An arginine on one of the target's helices meets both domains of the starting antibody, lying against an aromatic ring and forming salt bridges with an acidic side chain from each. More arginines stand nearby, beside a stretch of nonpolar helical surface. The target is a HEAT repeat domain-containing protein from Gammaproteobacteria, possibly a single domain of it, and the binder is an Fv.

Target sequence: MPCGAVRALGDTDLGSAVDPVYTAYRDNDNELVRRSVVRVLRRLEEFPGAQDAMLEILEDRLNQADTQ

Starting Fv: VH: QVQLQQSGPGLVKPSGTLSLTCAVSGASSSSLLFISWVRQSPGRGLEWIGGIASSGRTLYSPSLKSRVTMSVDQPKNQFSLHLTSVTAADTAVYYCARDLFGLDYWGQGTLVTVSS VL: DIQLTQSPSSLSVSVGDRVTITCRASQAVTFFLAWYQQKPGKAPKLLLYAASSLESGVPSRFSGSGSGTDFTLTISSLQPEDFATYYCQHSYTGYFFGGGTKVEIK

Predicted complex (target, then binder):
């Protein structure tokens, strides 16, 4: 999913955008896409799914620190 | 908006336990909160201690992991920090902050002095 | 652990100056980098997250750039309220702060 599509999903301000946006993060290691996902998840922070997704991203990074 | 209010004693004896509380207000009751604790001292600057989600899930700094415990009273949105076996090196201003890919709301800070 | 080195450690500048502060990571942190402003006796204030995303309510004269290891905070035209200490912070494989850059009046 390109950055433009991620941004467009975020612009809906709908909780239903969370899952496809988080899936784009998980399925893509492109920095521009991932940066757009983080920005969108913060815009959608009031939705419980967005907070869960942000916590999973945080934990994944800290788990990577443990393997170093 | 979201506000974080800190409380707890500012003086702790060596080998004792530092205990602080962060009360979060202005957040939706359906919101999952992630609260980081950060400390600041002249000799060591800013240091992340760890974080805790309102679900109770915790993440601790590797350097402090053996001495730190965090907890949450979810109905009250009260987050607690405990740091055991303190020394003078633990003297710092302690902050809680909401963490969403950046620490966007901060508590007022609590100076904790470790002294006999 | 990924260390962050800020430079310079201090700046003497005038109102209206363009200010550039750099933050270099010892290993790549991708875009998980934030910038904070702190004034004496106050908690840090978030300016930027994800390297270049401006926090709500932060003036547009603040901007960030960089990815990987080299990051820059720029103030396009310094205002009197911008005299403060600035910190970078990564949250990639842990949480580490830079040593700070004090921006003071010339």
């Amino acid at each position: 999913m390109p950055c433009g599509a991620v941004r467009a999903l975020g612009d809906t301000d709908l909780g239903s955008a969370v899952d496809p946006v988080y899936t784009a993060y998980r399925d893509n290691d492109n920095e521009l896409v991932r940066r757009s996902v983080v920005r969108v998840l913060r815009r959608l922070e009031e939705f419980p799914g967005a907070q869960d997704a942000m916590l999973e991203i945080l934990e994944d990074r800290l788990n990577q620190a443990d393997t170093q | 908006q979201v506000q974080l209010q800190q409380s707890g004693p500012g003086l702790v004896k060596p080998s004792g336990t530092l205990s602080l509380t962060c009360a979060v207000s202005g957040a939706s009751s359906s919101s999952l909160l992630f609260i980081s604790w950060v400390r600041q001292s002249p000799g060591r600057g800013l240091e992340w201690i760890g974080g805790i989600a309102s679900s109770g899930r915790t993440l601790y700094s590797p350097s402090l992991k053996s001495r730190v415990t965090m907890s949450v009273d979810q109905p009250k949105n009260q987050f607690s920090l405990h740091l055991t076996s303190v020394t003078a090196a633990d003297t710092a201003v302690y902050y809680c902050a909401r963490d969403l890919f950046g620490l966007d709301y901060w508590g007022q800070g609590t100076l904790v002095t470790v002294s006999s | 652990d990924i260390q962050l080195t800020q430079s310079p450690s201090s700046l003497s500048v005038s109102v209206g100056d363009r200010v550039t502060i750099t933050c270099r990571a010892s290993q790549a942190v991708t875009f998980f980098l934030a910038w904070y402003q702190q004034k004496p006796g106050k908690a840090p204030k978030l300016l930027l997250y994800a390297a270049s995303s401006l926090e709500s309510g932060v003036p547009s004269r603040f901007s960030g750039s960089g990815s990987g290891t080299d990051f820059t905070l720029t103030i396009s035209s310094l205002q009197p309220e911008d005299f403060a200490t600035y910190y970078c912070q990564h949250s990639y494989t842990g949480y580490f702060f830079g040593g700070g850059t004090k921006v003071e009046i010339k």

The structures and affinities described here are all predictions, with no experimental measurement behind them. Numbering runs sequentially along each chain and follows no antibody scheme. Binder residues carry the label VH or VL; unlabelled residues, such as that central arginine, Arg42, belong to the target. Each design modifies the best one so far, the incumbent, and is compared with it.

The first design combines VH F34I with VL S52I, and predicted affinity is essentially unchanged. In CDR-H1, isoleucine keeps the phenylalanine's contact with Leu58 and adds Leu55. In CDR-L2, a hydrogen bond to Arg35 gives way to nonpolar contact with the same residue. The two changes may each be neutral or may cancel, and the starting Fv remains the incumbent.

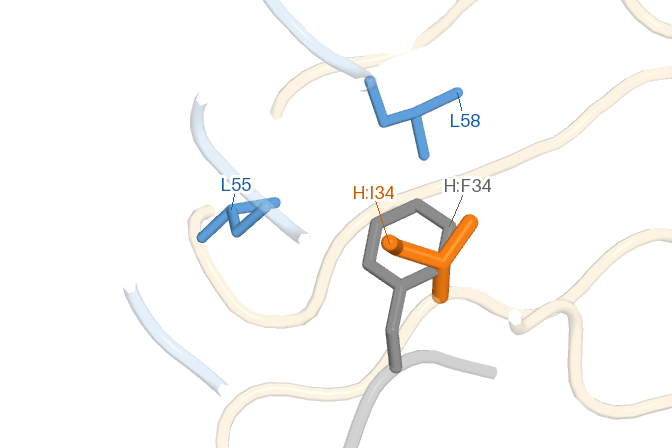
VH F34I beside Leu55 and Leu58, with the old side chain in gray, the new one in orange and target residues in blue. Here and below, any dashes link polar atoms that lie close in one sampled model; the text goes by what most predictions agree on, which may be fewer bonds.

With VL Y49R, predicted affinity decreases sharply. The original framework tyrosine lies against Arg42, whereas the variant cannot be placed on the target with any confidence. A likely reason is that an aromatic ring makes a good neighbor for a guanidinium group, while a second positive charge repels it.

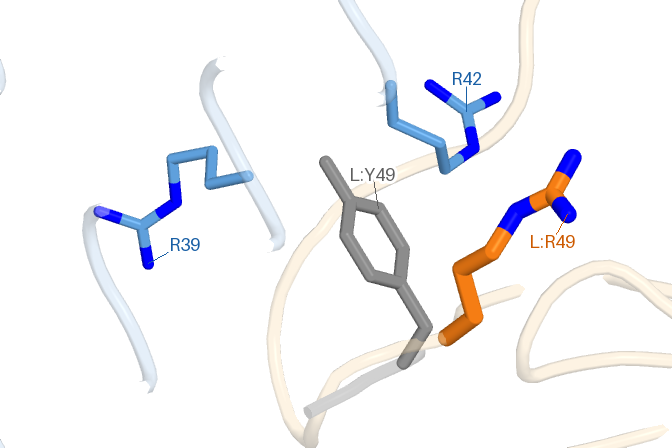
VL Y49R with target Arg39 and Arg42.

Next door in CDR-L2, VL A50F is expected to hurt. Alanine only grazes Arg35 and Val38; phenylalanine presses against both and reaches Arg39 and Arg42. Elsewhere, however, VH Phe101 trades Arg42 for Leu58, and VL Ser67 loses its hydrogen bond to Glu31. The ring seems to make room for itself by shifting the surrounding interface.

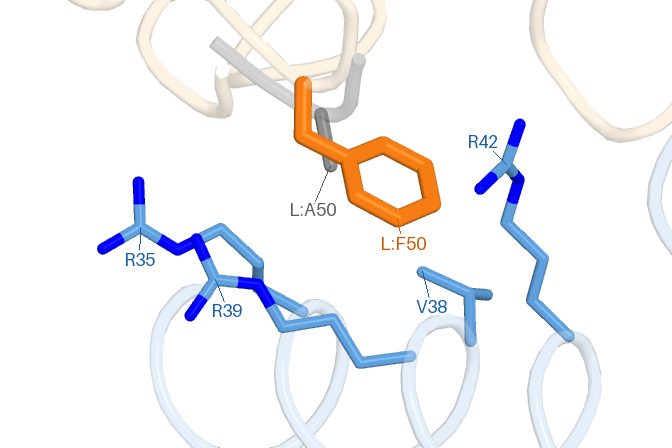
VL A50F among Arg35, Val38, Arg39 and Arg42.

VL F31R produces a large decrease in predicted affinity. This CDR-L1 phenylalanine covers Glu31, Arg34, Arg35 and Val38, and with arginine in its place no reliable binding geometry emerges. Although Glu31 offers an opposite charge, the substitution probably sacrifices a broad nonpolar contact while crowding a cation against the target's own arginines.

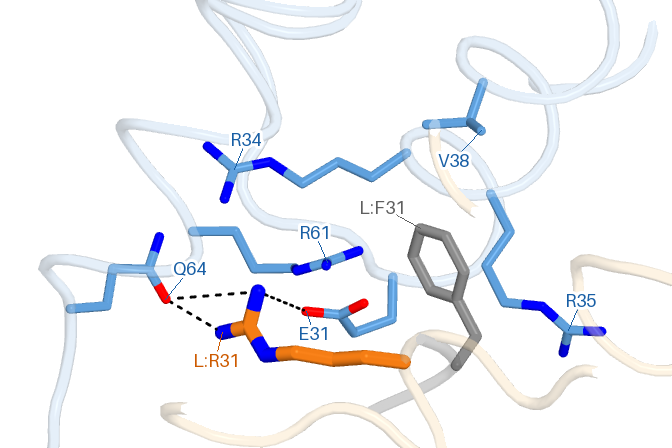
VL F31R with Glu31, Arg34, Arg35, Val38 and Arg61.

Pairing VL T30R with VL F31L also decreases predicted affinity. Like the threonine it replaces, VL Arg30 hardly engages the target. Leucine merely brushes Tyr25, Glu31 and Arg35, giving up the close fit of the ring. Nonpolar character alone may therefore be insufficient at VL 31, although the accompanying substitution could share the blame.

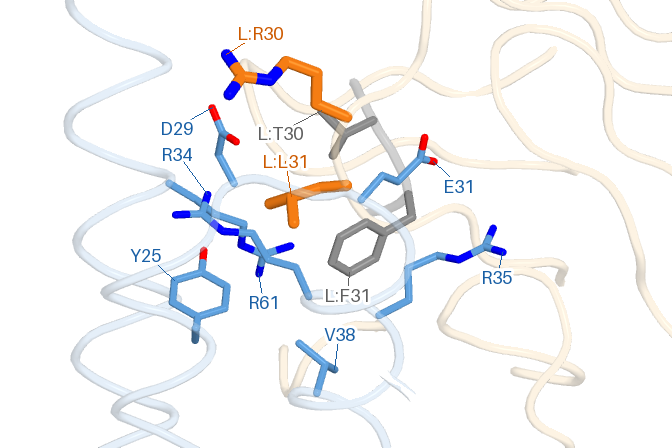
VL F31L and T30R near Tyr25, Asp29, Glu31, Arg34, Arg35 and Val38.

The combination of VH L59K, VH F101G, VL F32P and VL Y92A is expected to hurt. The CDR-H2 lysine retains contact with Leu62 and adds a salt bridge to Asp66. Glycine, however, vacates the space that the CDR-H3 phenylalanine fills among Val38, Arg42, Met54, Ile57 and Arg61. Proline touches Arg35 and Val38 instead of Arg61, VL Phe31 loses Arg34 and Arg35, and VL 92 stays marginal. Lost packing plausibly outweighs the new charge pair.

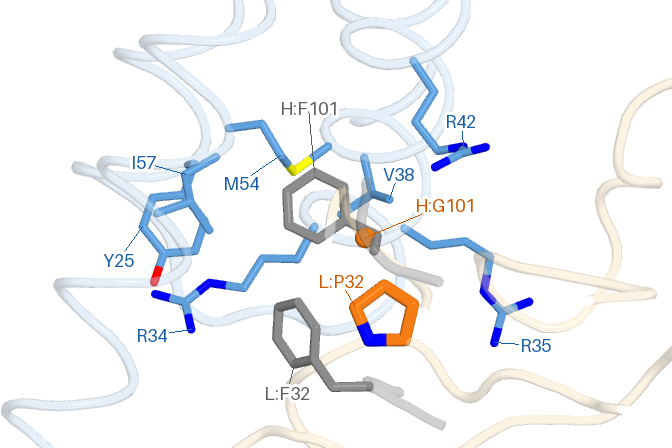
VH F101G and VL F32P with Arg34, Arg35, Val38, Arg42, Met54 and Ile57.

Predicted affinity increases with VH L32I, VH L59K, VH F101L and VL T30S. Leucine at VH 101 has wholly nonpolar partners in Val38, Met54, Ile57 and Leu58, a good match for an aliphatic side chain. The lysine again pairs with Asp66, and VL Ser30 forms a hydrogen bond to Glu31. On the other side of the ledger, VH Ile32 keeps Leu55 but loses Gln51 and Asp52, and VL Ser91 no longer bonds to Arg61. The gain belongs to the set as a whole, which is carried forward in the new incumbent.

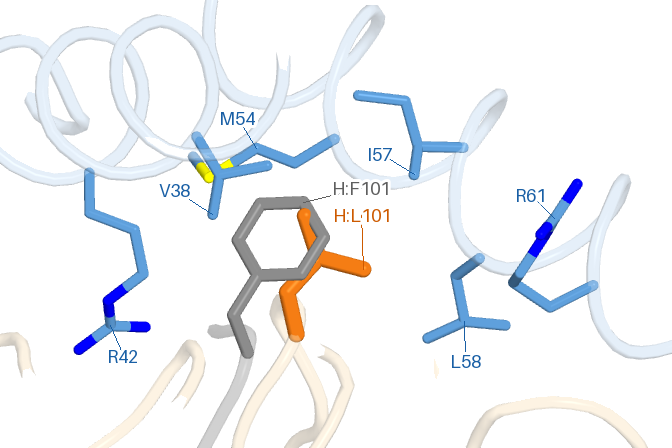
VH F101L with Val38, Arg42, Met54, Ile57, Leu58 and Arg61.

Introducing VL F31D, Y49T, A50D and A51E together decreases predicted affinity steeply. Acids might seem suited to an arginine-rich helix, and VL Glu51 does form a salt bridge with Arg39. VL Asp50 also meets Arg39, and VL Thr49 hydrogen-bonds to Arg42. Yet VL Asp31 scarcely reaches the helix, and the threonine loses the tyrosine's contacts with Val38 and Arg39. Complementary charge apparently cannot make up for the missing rings.

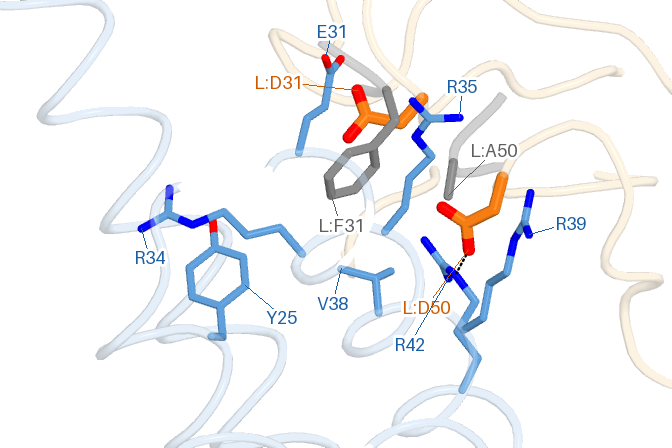
VL F31D and A50D facing Glu31, Arg34, Arg35, Val38, Arg39 and Arg42.

VL Y49F leaves predicted affinity about where it was. Phenylalanine rests on Val38, Arg39 and Arg42 just as tyrosine does, suggesting that the ring does the work and the hydroxyl is dispensable. The incumbent keeps its tyrosine.

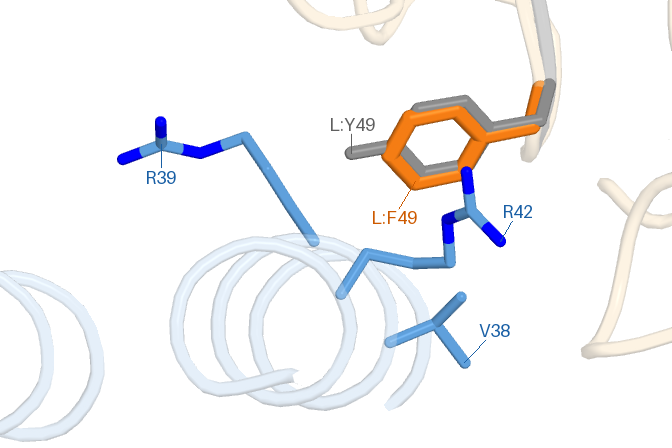
VL Y49F against Val38, Arg39 and Arg42.

VL A50L is expected to hurt. Where alanine makes only glancing contact, leucine lies against Val38 and Arg39, and its backbone hydrogen-bonds to Arg35. Meanwhile VL Phe31 loses Val38 and VH Phe34 loses Leu62. As with phenylalanine at this position, added bulk appears to displace more useful contacts.

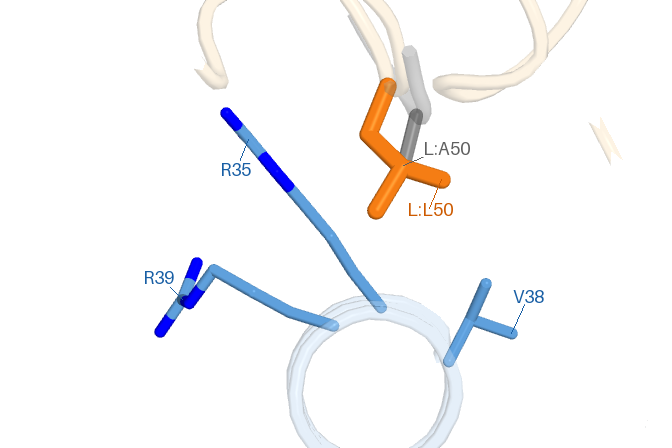
VL A50L beside Arg35, Val38 and Arg39.

For VL Y49K, the decrease in predicted affinity is large. Lysine still touches Arg42, but it brings a like charge close to that residue and abandons the ring's contacts with Val38 and Arg39. This agrees with the arginine variant and strengthens the inference that the position rejects cations.

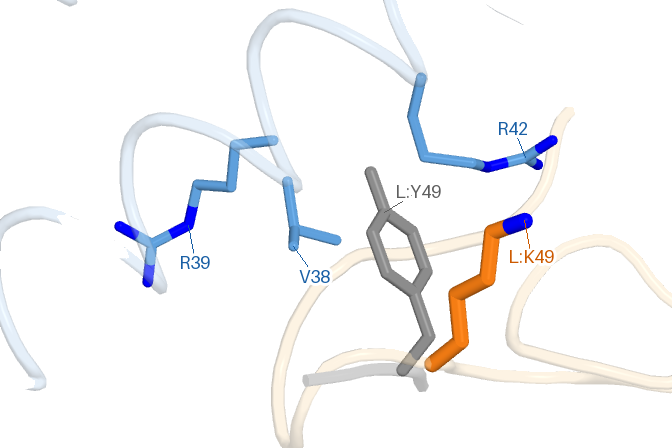
VL Y49K with Val38, Arg39 and Arg42.

A design carrying VH A53K, VH K59R, VH L101P and VL T93V is expected to hurt severely. CDR-H2 gains polar interactions: VH Lys53 pairs with Glu59, while VH Arg59 keeps the Asp66 salt bridge and adds hydrogen bonds to Asn63 and the Leu62 backbone. Valine touches Ala65 as threonine does. Proline, though, retains only Met54 from the leucine's nonpolar cluster and may also distort CDR-H3, making it the likeliest culprit, though it is not examined alone.

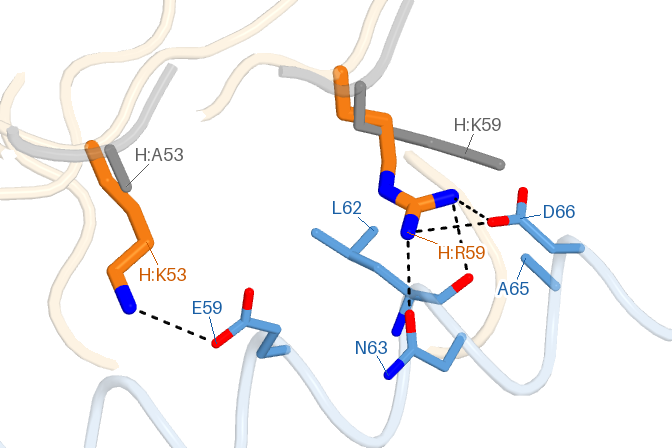
VH K59R and A53K near Glu59, Leu62, Asn63, Ala65 and Asp66.

Predicted affinity decreases with VH I32Y, VH F34Y, VH R98Q and VL Y92P. VH Tyr32 largely withdraws from Leu55, whereas VH Tyr34 preserves contact with Leu58 and Leu62. Glutamine relieves a like-charge approach to Arg42 but forfeits the salt bridge to Glu45. Proline keeps Arg61 and adds Leu62. Hydrogen bonds from VH Ser31 to Gln51 and from VL Ser30 to Glu31 also disappear, so several losses could contribute.

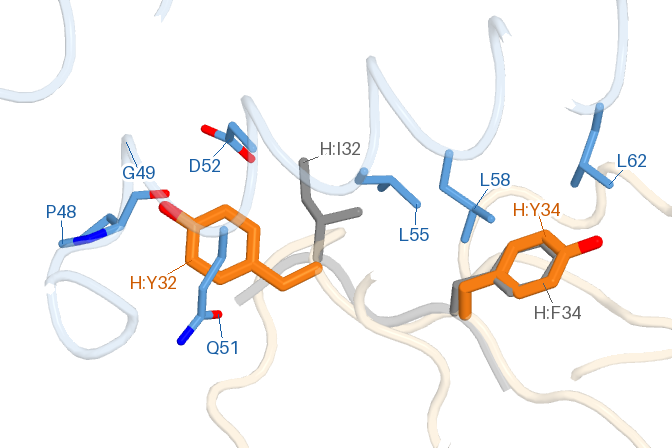
VH F34Y and I32Y with Gln51, Asp52, Leu55, Leu58 and Leu62.

VH I32L, which restores the starting residue, has no appreciable effect on predicted affinity. Isoleucine sits against Leu55, while leucine only skims it and the nearby Gln51 and Asp52. The earlier gain therefore probably owes little to this position. The incumbent retains isoleucine.

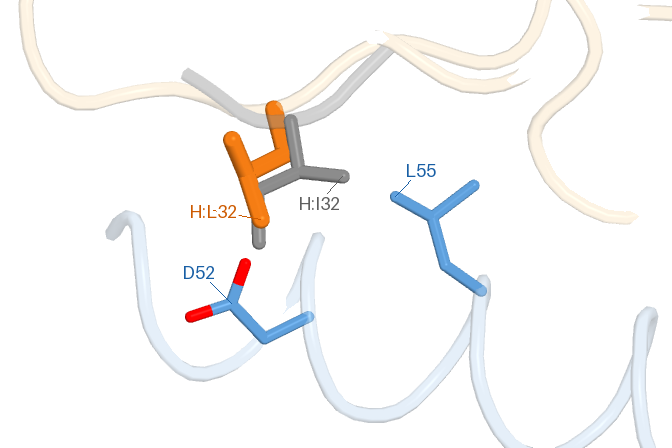
VH I32L beside Asp52 and Leu55.

Taken together, VH L33V, VH F34L, VH R57K and VL T93I decrease predicted affinity. VH 33 remains at the fringe of Leu55, and VH 57 keeps its hydrogen bond to Asn63. VH Leu34 holds Leu58 but exchanges Leu62 for Leu55, while VL Ile93 adds Gln68 to its contact with Ala65. VH Ser31 loses its bond to Gln51. These modest shifts offer no clear explanation.

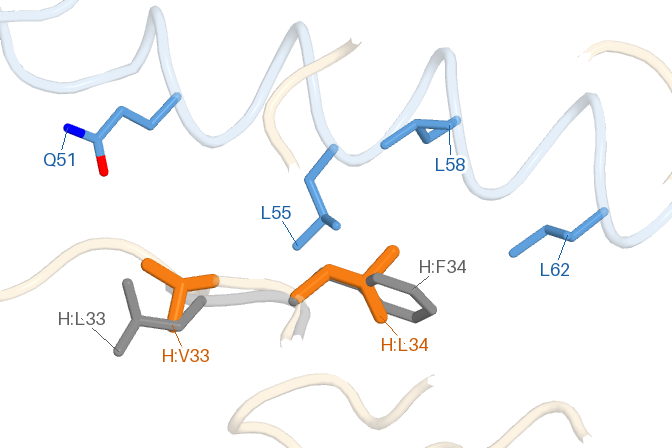
VH F34L and L33V with Gln51, Leu55, Leu58 and Leu62.

VH L100K together with VL Y49F is expected to help. The CDR-H3 lysine preserves the backbone hydrogen bond to Arg42 and the contact with Met54, and lies along Arg42 in place of Gln51 and Leu55. VH Ile32 now meets Gln51, and VH Trp48 reaches Leu62. The phenylalanine reproduces the tyrosine's contacts and is neutral alone on the same incumbent, so the lysine probably supplies the gain, perhaps helped by the nearby negative charge of Glu45. Both substitutions enter the incumbent.

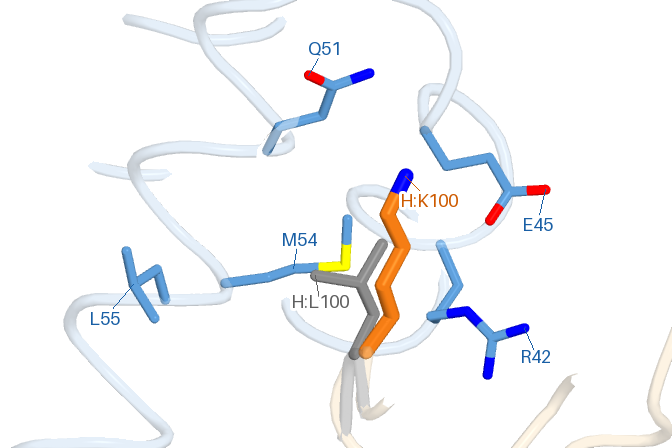
VH L100K with Arg42, Glu45, Gln51, Met54 and Leu55.

With VL T93S in CDR-L3, predicted affinity increases. Threonine rests against Ala65, whereas serine only lightly touches Arg61, Gln64 and Ala65, so the contacts do not account for the improvement. A smaller residue may let the loop settle more comfortably. The serine is retained.

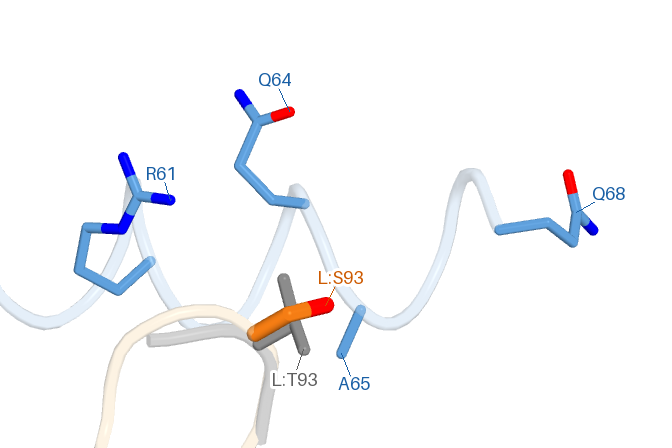
VL T93S near Arg61, Gln64, Ala65 and Gln68.

This design is the best overall, with a confidently modelled interface and a predicted affinity far above that of the starting Fv. It carries VH L32I, L59K, L100K and F101L, along with VL T30S, Y49F and T93S.

Final Fv: VH: QVQLQQSGPGLVKPSGTLSLTCAVSGASSSSILFISWVRQSPGRGLEWIGGIASSGRTKYSPSLKSRVTMSVDQPKNQFSLHLTSVTAADTAVYYCARDKLGLDYWGQGTLVTVSS VL: DIQLTQSPSSLSVSVGDRVTITCRASQAVSFFLAWYQQKPGKAPKLLLFAASSLESGVPSRFSGSGSGTDFTLTISSLQPEDFATYYCQHSYSGYFFGGGTKVEIK

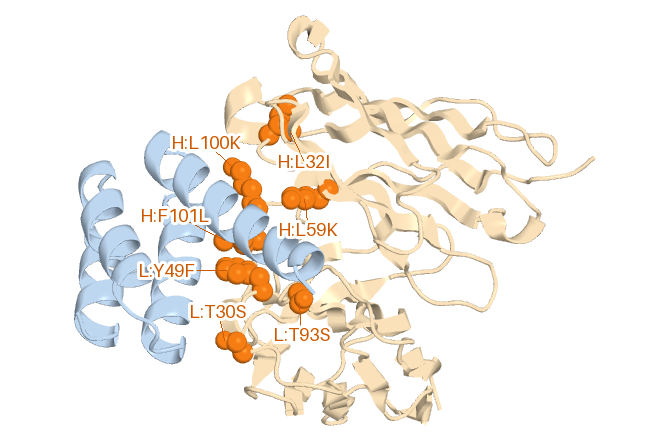
The final complex, with the target in pale blue, the binder in pale orange and side chains that differ from the start as orange spheres.

Against this target, the predictions favor aromatic rings over the arginine-rich helix: phenylalanine at VL 31 across Glu31, Arg34, Arg35 and Val38, and phenylalanine or tyrosine at VL 49 against Arg39 and Arg42. Between them, VL 50 is best left small. The nonpolar surface of Val38, Met54, Ile57 and Leu58 suits a substantial hydrophobic residue such as leucine at VH 101, with VH Phe34 covering Leu55, Leu58 and Leu62.

Polar groups complete the modelled interface. VH Asp104 and VL Glu55 pair with Arg42, while VH Lys100, Arg57 and Lys59 form salt bridges with Glu45, Glu59 and Asp66, respectively. Serine is favored at VL 93, and another at VL 30 bonds to Glu31.

The predictions argue against positive charge at VL 31 or VL 49 and against bulk at VL 50. On the less direct evidence of combined substitutions, they also disfavor glycine or proline at VH 101 and the exchange of aromatic rings for acids or small polar residues. New salt bridges are not expected to rescue a design that gives up this central packing.